Fitting a nanobody to a MerR family regulator

A surface that mixes charged and oily side chains poses an awkward chemical problem: a binder has to cover the hydrophobic parts without stranding a charge away from water. This site, on a MerR family transcriptional regulator from Limisphaerales, was such a surface, with arginines and glutamates lying among leucines and a phenylalanine.

The target sequence: MTQSPCDSPLVALDGYEPGPELLHSIEAAARMTHVPRRLIALYCRHGLVAPVMDPEAGGWFFNDDGIRALRRIEHLRLMCGMNFTAIRLVLELLDEVERLQRELRFLRRR

The starting nanobody: QVQLQESGGGLVQPGGSLRLSCAASGDIFSNYVMGWYRQAPGHQRELVAVKASLGRPNYTESVKGRFTISRDNARKMVYLQMNSLKPEDTAVYYCNAVKDVNGYDVDNVEEYWGQGTQVTVSS

The predicted pose of the binder on its target:
Amino acid sequence: MTQSPCDSPLVALDGYEPGPELLHSIEAAARMTHVPRRLIALYCRHGLVAPVMDPEAGGWFFNDDGIRALRRIEHLRLMCGMNFTAIRLVLELLDEVERLQRELRFLRRR
Amino acid sequence: QVQLQESGGGLVQPGGSLRLSCAASGDIFSNYVMGWYRQAPGHQRELVAVKASLGRPNYTESVKGRFTISRDNARKMVYLQMNSLKPEDTAVYYCNAVKDVNGYDVDNVEEYWGQGTQVTVSS
Repeated sequence: MTQSPCDSPLVALDGYEPGPELLHSIEAAARMTHVPRRLIALYCRHGLVAPVMDPEAGGWFFNDDGIRALRRIEHLRLMCGMNFTAIRLVLELLDEVERLQRELRFLRRR
Repeated sequence: QVQLQESGGGLVQPGGSLRLSCAASGDIFSNYVMGWYRQAPGHQRELVAVKASLGRPNYTESVKGRFTISRDNARKMVYLQMNSLKPEDTAVYYCNAVKDVNGYDVDNVEEYWGQGTQVTVSS
């Protein structure tokens, strides 16, 4: 355990610090998450994750938020036995909790 | 069994609007996710928008704020309101329905596609 909050304590408190946006192909996303490409595409069709489309290169791309979503979907599916409808609801609730937590931190800094 | 038929495509100038309709025959109620996809010549079919019966719609980034998907389950209709159209939106647009999937049986997929409707945005 070598990564510590001391390097960027305020950033660590906020949980996520954006760098330059990196787009991963669906092939790269599949390797990074261990989710088959077909299943990633199925998740997109079910509205569980939104791909970013590159009009020049074509195909499906995912930013870091997309990769995190894919990992959450797999966890809920495999560890909790959820169908896609249930997963969608949980993901929407988790997004809302994260939004509210950010808003609360902002208000407490005032 | 679900059959889907799109309508409402056509020629429009940049900045214009179109509303696509998708009529479904059969039951597309609570356990189907409805969607719109598009395909330009020489490109893969890409997701535009999806909407489950409950929950927020999901959009590809390039159409957020410009396109709106909606469902009318009583009339078995799905719509795509397309505003601020750009030449890059030129494509054949397809309606899609996919049934909810059991998390332990992800190979049992039930999915239906319409025949497509052409949207052309030209300057």

Every verdict on binding here came from assessing a predicted structure, so neither structures nor outcomes were measured. Residues are numbered sequentially along each chain, not by an antibody scheme. Each mutant carried one swap and was compared with the parent sequence, meaning the best design up to that point.

1. Swapping aspartate 100 to glycine, in the binder's CDR3 loop, gave a large predicted regression from the parent sequence. Asp100 had hydrogen-bonded to the target's Asn83 and Thr85 and to the backbone of Phe84 and Thr85. The mutant could not be placed reliably on the target, probably because glycine had no side chain to anchor it there. Aspartate stayed.

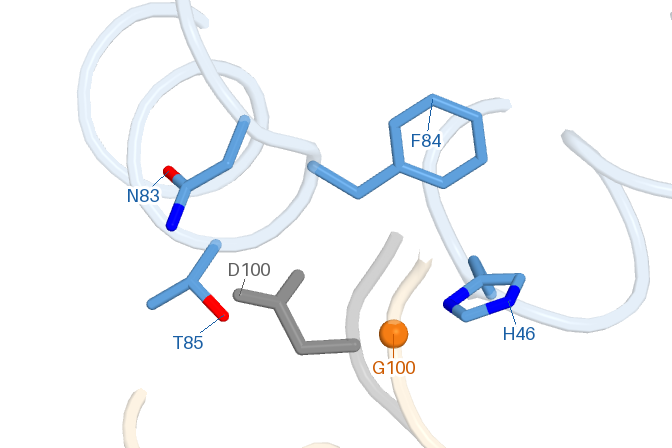
Aspartate 100 to glycine, overlaid on the parent's pose, with the old side chain gray, the new residue orange and target His46, Asn83, Phe84 and Thr85 blue. Dashes in these pictures mark polar contacts in a single prediction; the description keeps to bonds found in a majority of the models.

2. As a result of changing aspartate 100 to glutamate, predicted affinity increased. The longer acid traded the old hydrogen bonds for a salt bridge to target Arg88, while the binder's framework Tyr37 lost touch with target Arg45. Reaching a positive partner apparently outweighed those losses, and this mutant became the parent sequence.

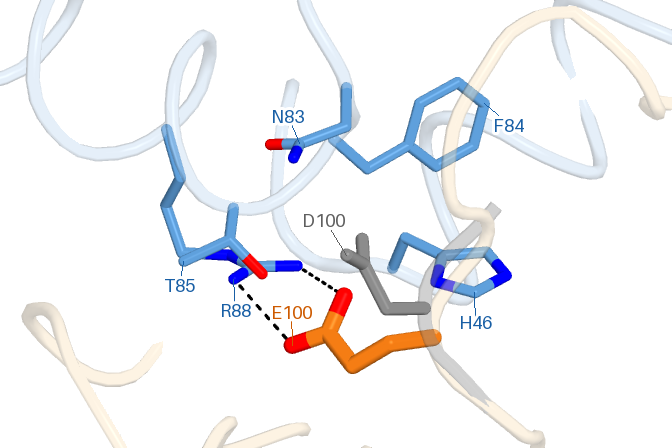
Aspartate 100 to glutamate, with target His46, Asn83, Phe84, Thr85 and Arg88.

3. With the swap of aspartate 107 to tyrosine in CDR3, the modelled complex stayed about as stable as before. A salt bridge to target Arg38 gave way to packing against the same residue. Aromatic rings often lie well against arginine, so one contact may have paid for the other. The swap was not kept.

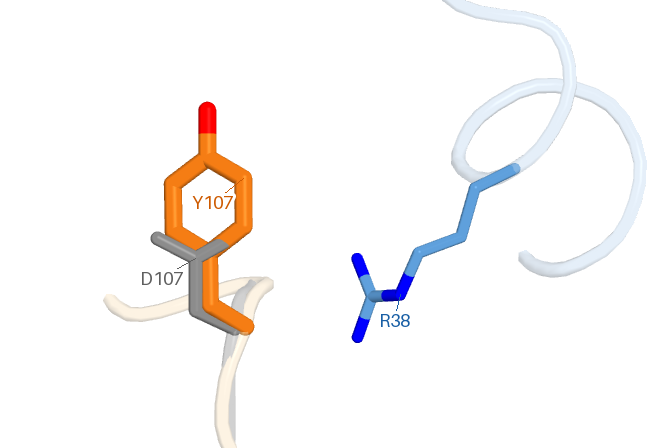
Aspartate 107 to tyrosine, beside target Arg38.

4. Changing alanine 52 to glutamate in CDR2 was predicted to be a major step back from the parent sequence. Alanine had rested against target Arg88, which might seem a good partner for an acid, yet no dependable binding arrangement emerged. Glutamate may have been too large, or too close to the binder's Glu100, which already paired with that arginine. Alanine remained.

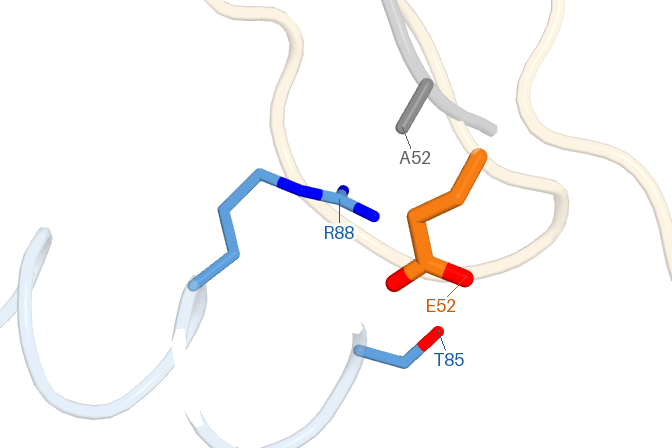
Alanine 52 to glutamate, with target Thr85 and Arg88.

5. After the swap of glycine 55 to serine in CDR2, computed affinity held. Glycine had only grazed target Leu89 and Glu92, whereas serine settled against Arg88. A small side chain seemed to fit without adding much, and the parent sequence was unchanged.

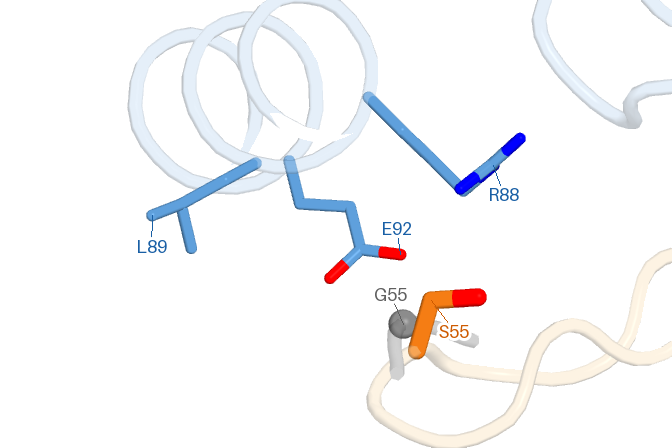
Glycine 55 to serine, with target Arg88, Leu89 and Glu92.

6. Owing to the swap of glycine 55 to leucine, the predicted complex weakened sharply. In place of glycine's faint contacts with target Leu89 and Glu92, there was no trustworthy pose to inspect. Since serine had been tolerated, leucine's oily bulk was a plausible cause. The mutant was dropped.

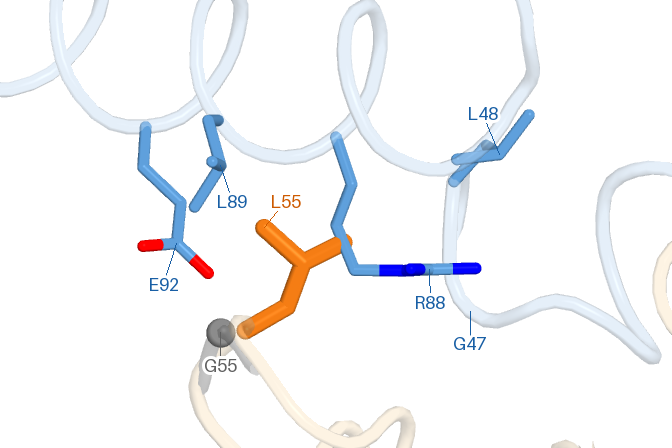
Glycine 55 to leucine, overlaid on the parent's pose, with target Gly47, Leu48, Arg88, Leu89 and Glu92.

7. Changing glycine 55 to proline was a computed regression from the parent sequence. Proline made no lasting target contact, and the backbone of neighbouring Arg56 lost its hydrogen bond to target Glu92, although binder Val50 gained contact with target Gly47. The rigid ring may have bent CDR2 in a way that serine had not. Glycine was retained.

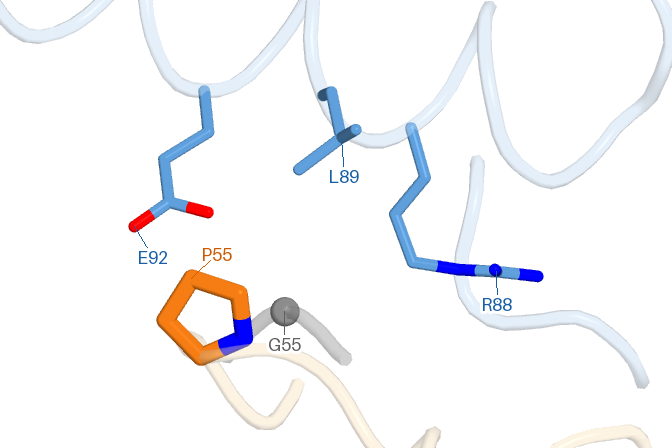
Glycine 55 to proline, with target Arg88, Leu89 and Glu92.

8. As a result of swapping valine 98 to tyrosine in CDR3, expected affinity decreased. Valine had touched target His46, and tyrosine reached Leu42 and Arg45 as well. The wider contact did not explain the decline, though the ring may have crowded its surroundings. Valine stayed.

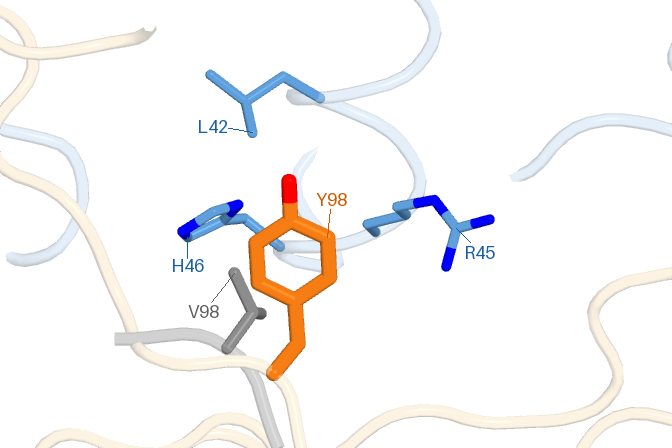
Valine 98 to tyrosine, with target Leu42, Arg45 and His46.

9. Owing to the change of valine 101 to tyrosine in CDR3, the modelled complex weakened. Valine had leaned on target Phe84 while their backbones shared a hydrogen bond. Tyrosine kept the packing but lost the bond, suggesting that its stiff ring pushed the main chains apart. The swap was discarded.

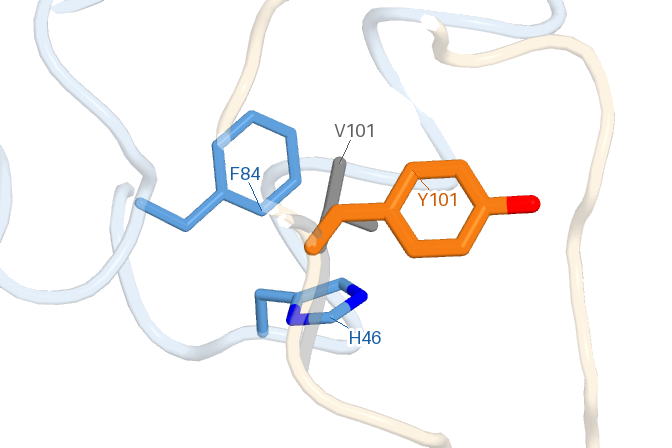
Valine 101 to tyrosine, with target His46 and Phe84.

10. Swapping valine 101 to methionine gave a predicted improvement on the parent sequence. Methionine preserved both the packing and the backbone hydrogen bond with target Phe84, and also reached Leu42 and His46. Its flexible, unbranched chain could presumably follow the surface where tyrosine could not. Met101 was carried forward.

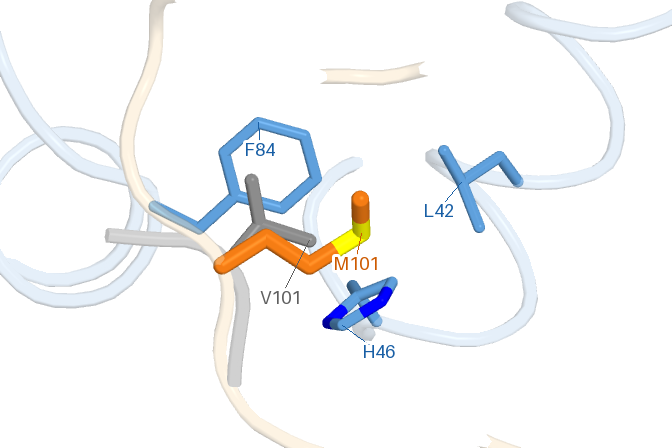
Valine 101 to methionine, with target Leu42, His46 and Phe84.

11. Following the swap of serine 30 to glycine in CDR1, predicted affinity held. Neither residue engaged the target consistently, so removing the side chain probably cost the interface little. The parent sequence kept its serine.

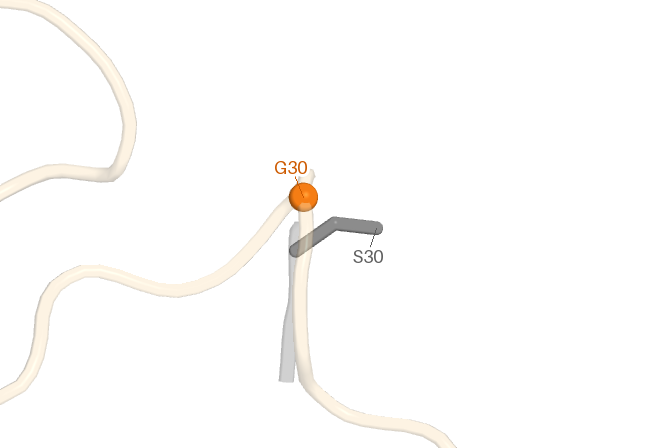
Serine 30 to glycine, with no target residue near enough to be drawn.

12. Owing to the swap of asparagine 58 to methionine in CDR2, the computed complex strengthened. Asparagine had touched target Gly47 and hydrogen-bonded to its backbone. Methionine gave up that bond and lay along the target loop of Gly47, Leu48, Val49 and Ala50. This nonpolar stretch seemed to suit a long hydrophobic partner, and Met58 joined the parent sequence.

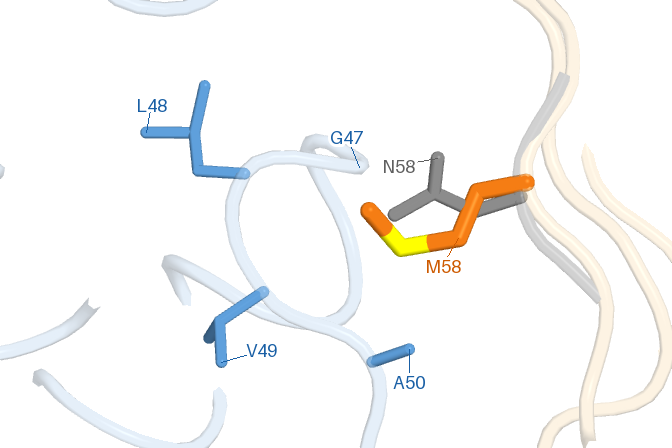
Asparagine 58 to methionine, with target Gly47, Leu48, Val49 and Ala50.

13. Swapping asparagine 102 to aspartate in CDR3 brought essentially no predicted change from the parent sequence. Both residues merely brushed target Asn83 and Phe84. Elsewhere, the backbone of binder Val106 gained a hydrogen bond to target Arg38, while binder Arg56 lost a salt bridge to target Glu96. These shifts may have cancelled out, and asparagine remained.

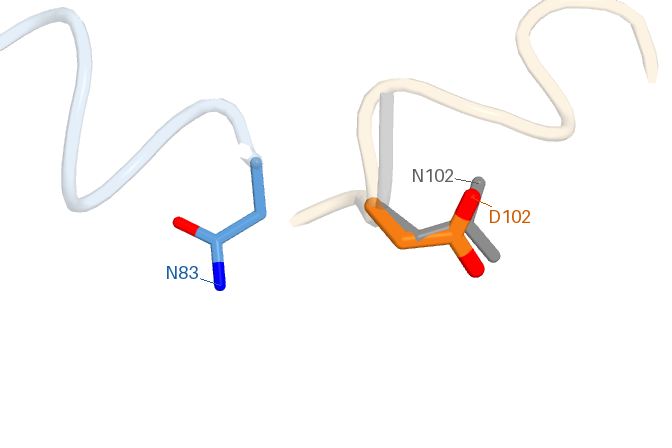
Asparagine 102 to aspartate, beside target Asn83.

14. As a result of changing valine 106 to alanine in CDR3, modelled affinity decreased. Valine had nestled among target Leu39, Arg77 and Phe84, whereas alanine held no consistent contact. A lone methyl group was probably too short to cover this patch, and valine was kept.

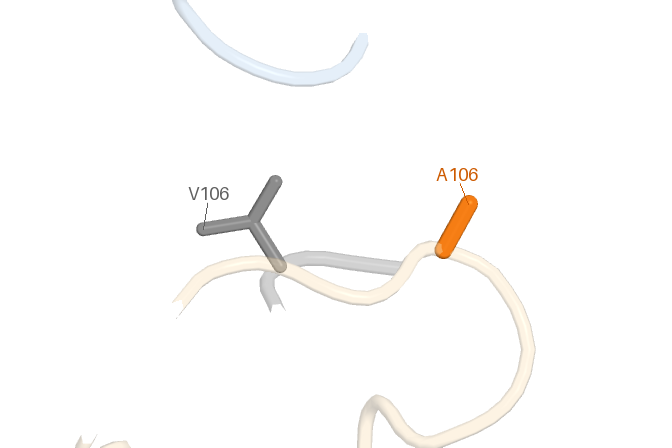
Valine 106 to alanine, with the parent binder overlaid on the new pose and no target residue near enough to be drawn.

15. With the swap of arginine 56 to lysine in CDR2, the predicted complex stayed about as strong as before. Lysine reproduced the backbone hydrogen bond and packing with target Glu92, along with the salt bridge to Glu96. Either long, positive side chain appeared to serve, and the parent sequence retained arginine.

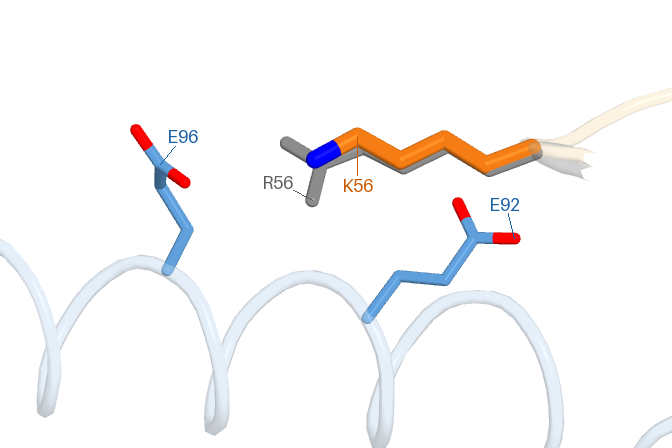
Arginine 56 to lysine, with target Glu92 and Glu96.

16. Changing glycine 103 to leucine in CDR3 was a predicted regression from the parent sequence. Glycine's backbone had hydrogen-bonded to target Arg77. Leucine lost that bond and only skimmed Arg77, Gly81, Met82 and Asn83, and binder Arg56 lost its salt bridge to target Glu96. The loop may have needed a backbone shape that glycine adopts more easily. The swap was set aside.

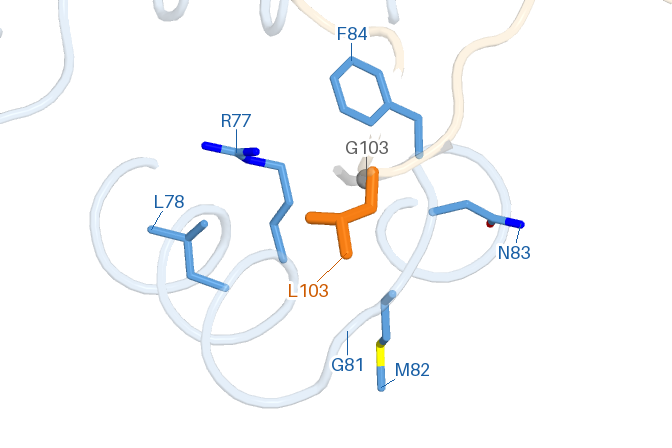
Glycine 103 to leucine, with target Arg77, Leu78, Gly81, Met82, Asn83 and Phe84.

The best design overall: QVQLQESGGGLVQPGGSLRLSCAASGDIFSNYVMGWYRQAPGHQRELVAVKASLGRPMYTESVKGRFTISRDNARKMVYLQMNSLKPEDTAVYYCNAVKEMNGYDVDNVEEYWGQGTQVTVSS

It carried three swaps: aspartate 100 to glutamate, valine 101 to methionine and asparagine 58 to methionine. It was predicted to bind far better than the starting nanobody, and its interface was modelled with confidence.

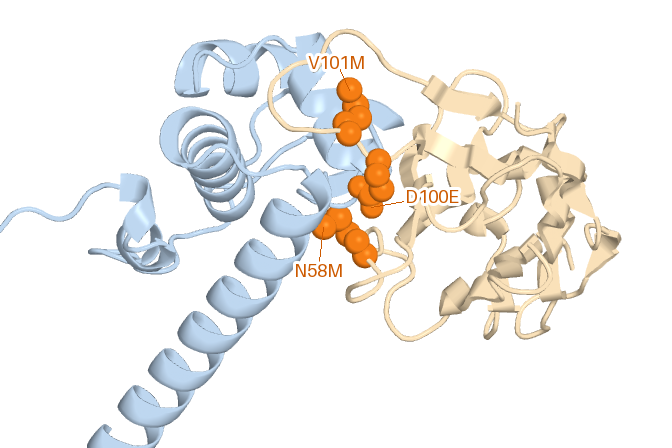
The whole final complex, with the target pale blue, the binder pale orange and the changed side chains Met58, Glu100 and Met101 as orange spheres.

Taken together, the predictions favored a binder that met the target's charges with opposite ones. At binder position 100 the best residue tried was glutamate, which in the final model paired with target Arg88 and hydrogen-bonded to Thr85. Position 56 took either arginine or lysine opposite target Glu96, and position 107 took either an acid or a tyrosine ring against target Arg38. Binder Glu111 paired with target Arg45, and framework Tyr37 and Leu47 rested on target Trp60, but those positions were never varied.

For the nonpolar patches, the predictions favored hydrophobic side chains with enough reach: methionine at 58 along the target loop from Gly47 to Ala50, methionine at 101 across target Leu42, His46 and Phe84, and valine at 106 against target Leu39 and Phe84. They also favored keeping Ala52, Gly55 and Gly103 small, and preserving the binder's backbone hydrogen bonds to target Arg77, Phe84 and Glu92. They argued against trimming positions 100 or 106, tyrosine at 98 or 101, glutamate at 52, leucine at 55 or 103, and proline at 55.